# Side-chain swaps in a minibinder against cystathionine gamma-lyase

The target is cystathionine gamma-lyase from Latimeria chalumnae.

Target sequence: GYIYTRMDNPSRHGLEQVVGKLDGAKYSIAVSSGMAAVAVIAHLLKTGDHILVEENIYGGTYHYFNDFCKKMGTQISDADFTNPSEVIKKLCQNTKIVWLESPSNPYTRVIDINAVSKIIHDHNMSSKEKAIFVVDNSMMSPYFQRPLELGADIAMCAGTKYINGHSDVLIGFISMNRDDLHKELRKLQ

Starting binder: MIEQLRKIKERAREIYDELVEIFDEYPDGDPEVRLSISFLGADLLDVMEQVEFLIELEKEAEAQ

This is the structural model for those sequences.
């Protein structure tokens, strides 16, 4: 799209395939930065949709949700994801996205991604909207944590060392297995 | 260096706030333009992140 240059070349496709393999994902989409990844995923939200966020998400993500998403009609709630009863209580019939970062920033709390995924699965069995479970895995190497294998629908990572430890590369990645999510997110590139 | 980096972050915040202000003033504006503004906002948040990271690196270097 018009927001950032489409990189439709063999190098981009090769990079996406490598990151997909590292994340255990059928698909990976390269985006210009970590915050670009947040913005692209947030495009899945429509007016009236609800997003449930872990209370200690990264400050930039928090600002984006409140300064843009909320003003586009998104409802936002937060919860302590180490407490399953809080997550259950805060899930709503219009919850479209559940978003967490693990380990959380800045206090490095470890959240049980698989336990959260089971709560979301149970919710989705009866909910009108099927909540999409997004995990920001920027604080972890995929060698130590693969959110998709733990039940996440989308794993994202900001400006990372996915390829040979190149910490000066400012590319974000969005990984998923679902065909429908890949189709929707690729529209924004 | 740290003070210069802080000034750069501050100016990035100012531009970000202006983008939010434009976004707020035109709720019925062209959907593609509004989407573009939100992505520009995301880019500026990313710049502020990177500048803060550089500030922290410089603080650690000066502490040695």
């Amino acid at each position: 799209g018009y927001i950032y240059t489409r990189m439709d070349n063999p190098s981009r496709h090769g990079l996406e395939q490598v990151v997909g393999k590292l994340d255990g994902a059928k698909y990976s989409i390269a985006v210009s930065s970590g915050m670009a990844a947040v913005a692209v995923i947030a495009h899945l939200l429509k007016t009236g949709d609800h997003i449930l966020v872990e209370e200690n998400i990264y400050g930039g993500t928090y600002h984006y949700f409140n300064d843009f998403c909320k003003k586009m009609g998104t409802q936002i709630s937060d919860a302590d994801f180490t407490n399953p009863s809080e997550v259950i209580k805060k899930l709503c019939q219009n919850t479209k996205i559940v978003w967490l970062e693990s380990p959380s920033n800045p206090y490095t709390r470890v959240i049980d991604i698989n336990a959260v995924s089971k709560i979301i699965h149970d919710h989705n069995m009866s909910s009108k909207e099927k909540a999409i479970f997004v995990v920001d895995n920027s604080m972890m190497s995929p060698y130590f944590q693969r959110p998709l294998e733990l039940g996440a629908d989308i794993a994202m990572c900001a400006g990372t060392k996915y390829i040979n430890g190149h910490s000066d590369v400012l590319i974000g990645f969005i990984s998923m297995n679902r065909d429908d999510l890949h189709k929707e997110l690729r529209k924004l590139q | 260096m740290i003070e210069q980096l802080r000034k750069i972050k501050e100016r990035a915040r100012e531009i970000y706030d202006e983008l939010v202000e434009i976004f707020d003033e035109y709720p019925d504006g062209d959907p593609e333009v509004r989407l573009s503004i939100s992505f520009l906002g995301a880019d500026l948040l990313d710049v502020m992140e990177q500048v803060e990271f550089l500030i922290e690196l410089e603080k650690e270097a000066e502490a040695q």

All structures and outcomes here are plausible but untested predictions, computed rather than measured.

## 1. L35S + L45W

Both swaps fall in the binder's second helix. L35 only grazes target H43 and L188, while L45 lies against target M35, G60, H63 and Y64. With L35S + L45W, the binder is predicted to bind more avidly, and this variant becomes the incumbent, the design to beat.

Binder S35 hydrogen-bonds to target H43, which binder F39 now also touches. W45 gives up target Y64 but reaches G59 and Y58, hydrogen-bonding to the latter. A broad indole plausibly suits a surface left open by glycines, though neither swap can be credited alone.

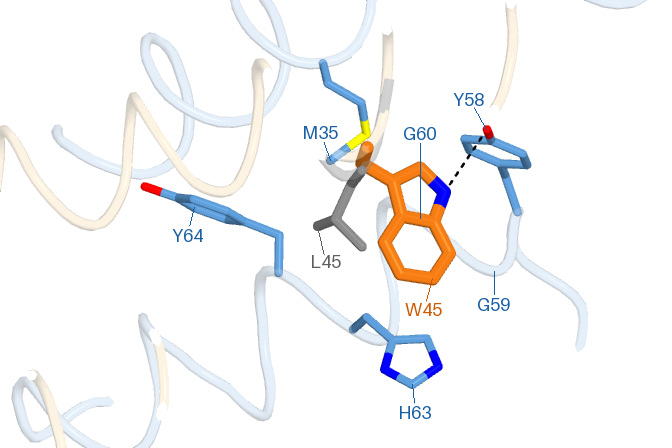
L45W beside target M35, Y58, G59, G60, H63 and Y64, with the old side chain gray, the new one orange and target residues blue. Only one of the repeated predictions is pictured each time, with dashes for its possible hydrogen bonds; a bond that most other predictions lack is treated as absent in the text.

## 2. R13E + F23K

In the first helix, binder R13 brushes target H63, and F23 rests against target F68, K71 and M72. Given R13E + F23K, predicted binding drops sharply.

The model cannot place this variant reliably. Lysine probably fits poorly in a greasy patch that already has a lysine beside it, but the charge reversal at binder position 13 may also contribute.

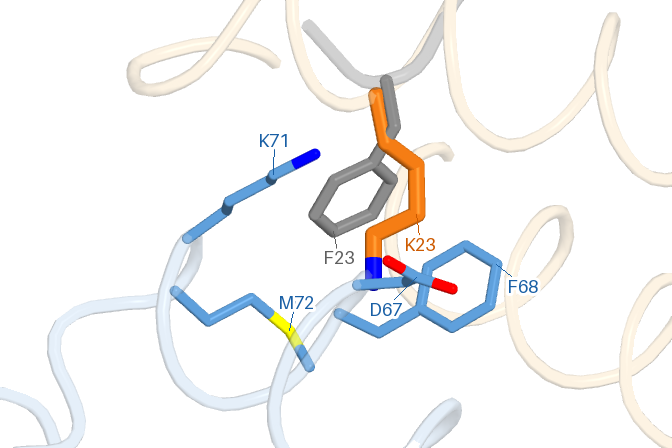
F23K, overlaid on the earlier design's pose, with target D67, F68, K71 and M72.

## 3. E49H

Binder E49, in the second helix, leans on target loop residue Y58 and hydrogen-bonds to it. Against the incumbent, E49H is predicted to be much weaker.

No trustworthy binding arrangement emerges. A carboxylate is a good acceptor for a tyrosine hydroxyl, and histidine presumably cannot match its charge or geometry.

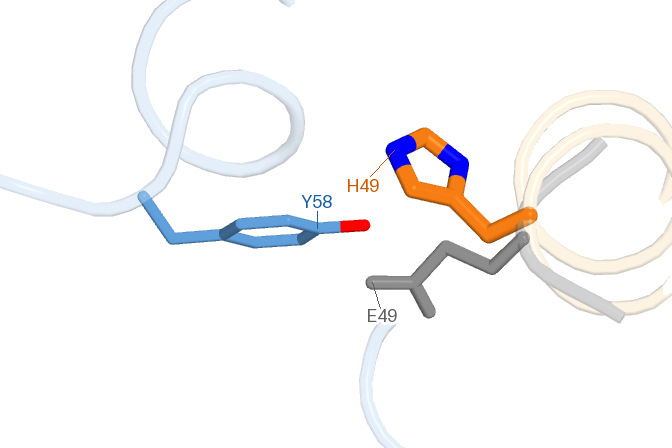
E49H, overlaid on the earlier design's pose, with target Y58.

## 4. Q50R

Next along the helix, binder Q50 sits against target loop residue L170. Our model estimates that Q50R boosts binding, and the swap is carried forward.

R50 makes only glancing contact with target S32 and D168, and binder D46 loses touch with target M35. Attraction to the acidic D168 may help, but these contacts do not clearly explain the gain.

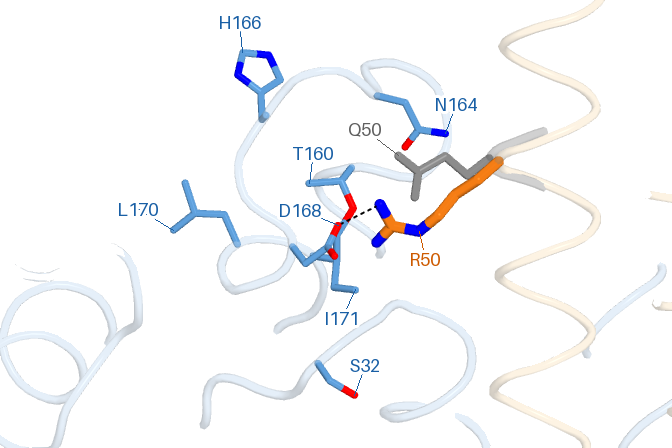
Q50R among target S32, T160, N164, H166, D168, L170 and I171.

## 5. F23M

Binder F23 meets the patch formed by target F68, K71 and M72. Applied to the incumbent, F23M is predicted to yield a tighter binder, and it is kept.

Methionine retains the same partners. Binder L19 now reaches target F68, V20 reaches target K71, and R50 hydrogen-bonds to the backbone of target L170, while W45 slips away from target G59. A flexible nonpolar chain may let the first helix settle more snugly than a rigid ring does.

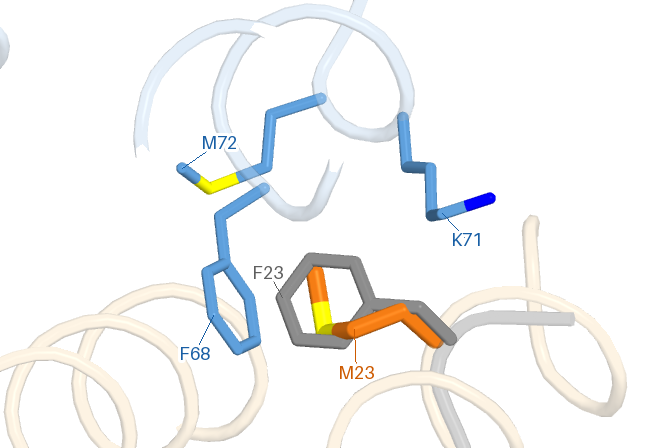
F23M with target F68, K71 and M72.

## 6. F39D

From the second helix, binder F39 covers target A39, V40 and H43. With F39D, the binder is expected to bind less avidly.

Aspartate hydrogen-bonds to target H43 but abandons A39 and V40, and one polar bond probably cannot repay the lost nonpolar cover. Binder R50 also loses its backbone hydrogen bond.

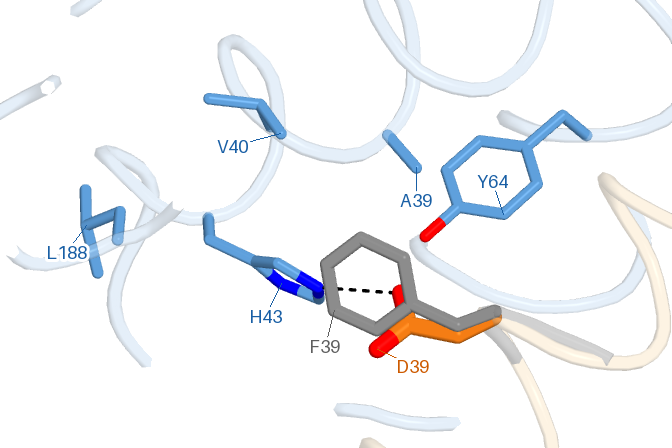
F39D with target A39, V40, H43, Y64 and L188.

## 7. D46L

In the incumbent, binder D46 of the second helix abuts target loop residue S33. Given D46L, predicted binding falls.

Leucine keeps target S33 and adds L170, while binder R50's hydrogen bond to that residue disappears. A bulky nonpolar group may crowd these loops, so an added contact need not be a benefit.

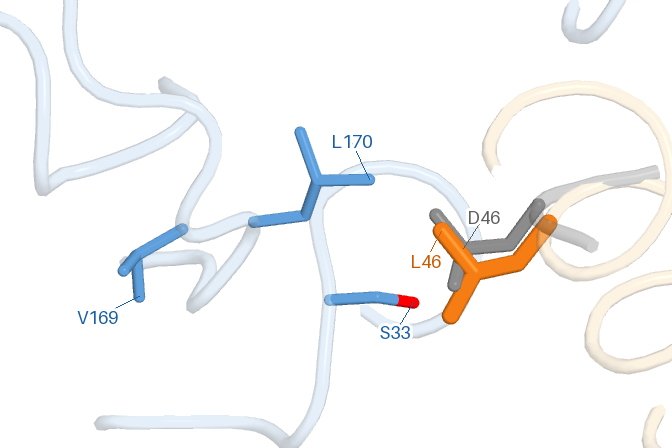
D46L with target S33, V169 and L170.

## 8. R34K

Near the start of the second helix, binder R34 donates a hydrogen bond to the backbone of target K71. R34K and the incumbent are predicted to be roughly equivalent, so arginine stays.

Lysine lies against target M72 instead, and the backbone bonds from binder positions 34 and 50 both vanish. Neither seems essential; keeping a long, positive side chain here may be enough.

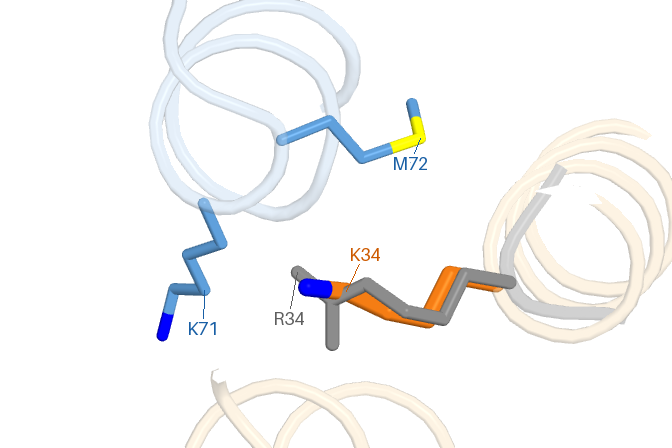
R34K with target K71 and M72.

## 9. M23A + E49R

Binder M23 fills the patch at target F68, K71 and M72, and E49 bonds to target Y58. Our model estimates that M23A + E49R greatly diminishes binding.

The variant finds no dependable position on the target. Alanine likely leaves a gap, and arginine replaces an acceptor with a positively charged donor. Either could be responsible.

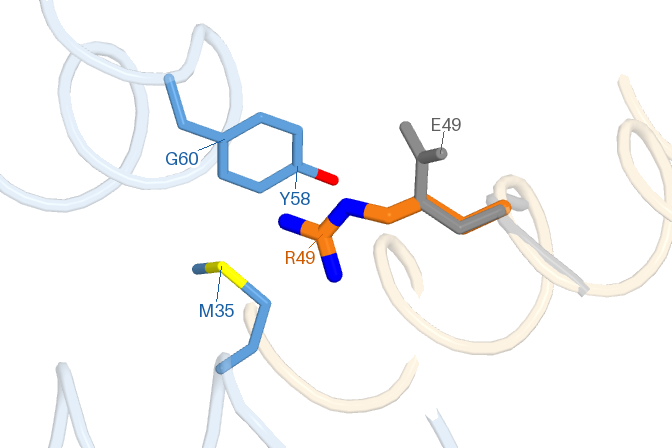
E49R, overlaid on the earlier design's pose, with target M35, Y58 and G60.

## 10. A42F

Binder A42, midway along the second helix, nestles against target M35 and Y64. A42F is predicted to yield a far looser binder.

How this variant would dock is unresolved. Space that fits a methyl group probably cannot take a phenyl ring without pushing the helix away.

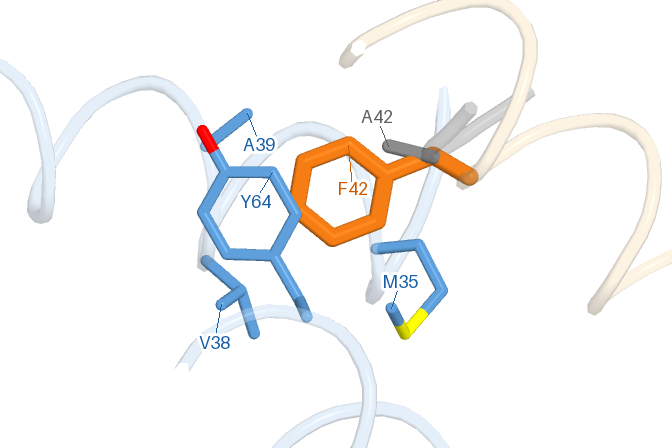
A42F with target M35, V38, A39 and Y64.

## 11. R34Q

This swap again replaces the binder arginine that bonds to the backbone of target K71. With R34Q, the binder is predicted to bind less avidly.

Like lysine, glutamine shifts onto target M72, and binder R50's backbone bond is lost. Since the contacts are alike, the missing positive charge is the likelier cause.

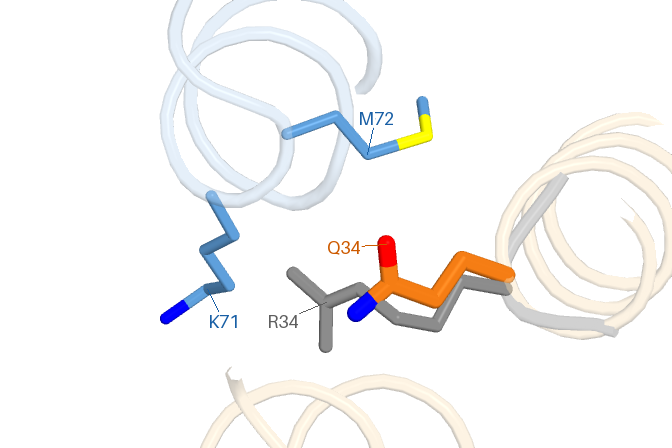
R34Q with target K71 and M72.

## 12. F39Q

The ring of binder F39 spans target A39, V40 and H43. Given F39Q, predicted binding drops steeply.

Glutamine only skims target A39 and H43, and binder R50 loses its backbone bond. Unlike aspartate, glutamine forms no hydrogen bond to H43, which may explain the larger loss. Both results suggest that this site prefers a hydrophobic cover.

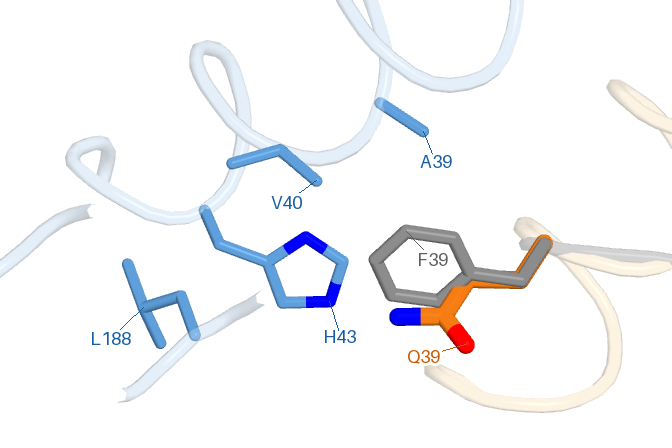
F39Q with target A39, V40, H43 and L188.

## 13. F53N

Binder F53, late in the second helix, has no lasting contact with the target. Against the incumbent, F53N is predicted to be about equivalent, and it is not adopted.

Asparagine makes no lasting contact either, so the position seems peripheral. Binder R50's backbone bond lapses again at no evident cost, making it a poor explanation for losses elsewhere.

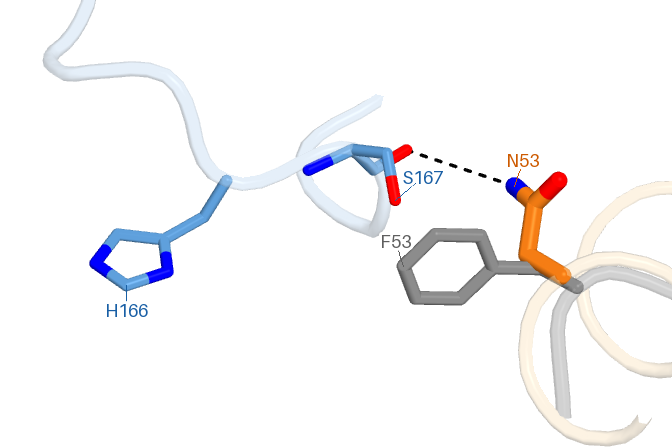
F53N with target H166 and S167.

## 14. D46G

This swap removes the binder side chain that touches target S33. Our model estimates that D46G leaves binding essentially unchanged, and the incumbent stands.

Glycine has no stable target contact. Binder F53 picks up target S167, while W45 no longer rests against target Y58 and R50 loses its backbone bond. Taken with D46L, this suggests that position 46 tolerates empty space better than nonpolar bulk.

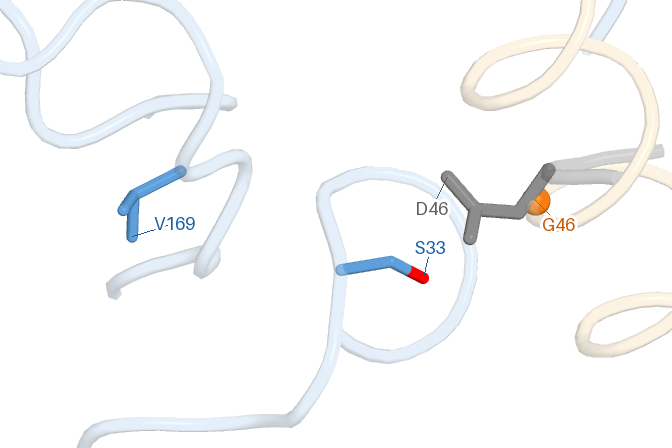
D46G with target S33 and V169.

## 15. R34Y + E49P

Binder R34 bonds to the backbone of target K71, and E49 to target Y58. Together, R34Y + E49P are predicted to yield a much looser binder.

Tyrosine settles against target M72, and proline scarcely reaches target Y58. Binder D46 trades its snug fit against target S33 for hydrogen bonds to S33 and the M35 backbone, also touching M35. Binder L19 leaves target F68, and R50's backbone bond is lost. Proline removes the carboxylate and probably distorts the helix, while tyrosine removes a positive charge; their shares cannot be separated.

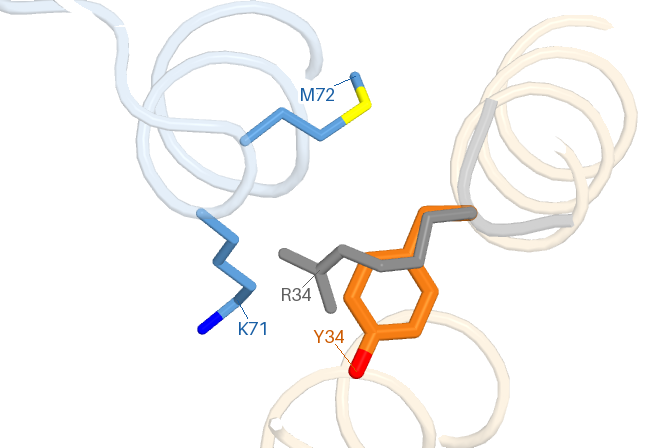
R34Y with target K71 and M72.

## The resulting design

The best design is variant 5, carrying F23M + L35S + L45W + Q50R. It is predicted to bind far better than the starting binder, with a confidently modelled interface.

Final binder: MIEQLRKIKERAREIYDELVEIMDEYPDGDPEVRSSISFLGADLWDVMERVEFLIELEKEAEAQ

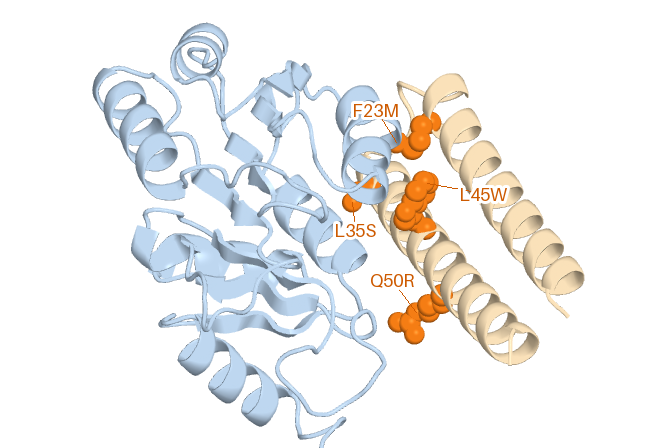
The whole final complex, with the target pale blue, the binder pale orange and side chains that differ from the start as orange spheres.

## What the target wants

The predictions favor a nonpolar first-helix face around target F68, made of binder Y16, L19, V20 and, at position 23, methionine over phenylalanine. At its edges, Y16 hydrogen-bonds to target D67 and D24 forms a salt bridge with target K71. Of these binder positions, only 23 was varied.

On the second helix, they favor a hydrophobic ring at 39 over target A39, V40 and H43, a small residue at 42 against target M35 and Y64, and glutamate at 49 for target Y58. Position 34 prefers a positive charge, and 50 prefers arginine to glutamine. S35 and W45, hydrogen-bonding to target H43 and Y58 respectively, are supported only as a pair. Binder S38, never varied, bonds to target Y64.

The predictions disfavor polar residues at binder position 39, bulk at 42, leucine at 46 and glutamine at 34. Every variant replacing E49 fares much worse, as do those with lysine or alanine at 23, although only E49H was tried alone. Asparagine at 53 and glycine at 46 appear tolerated but bring no predicted gain.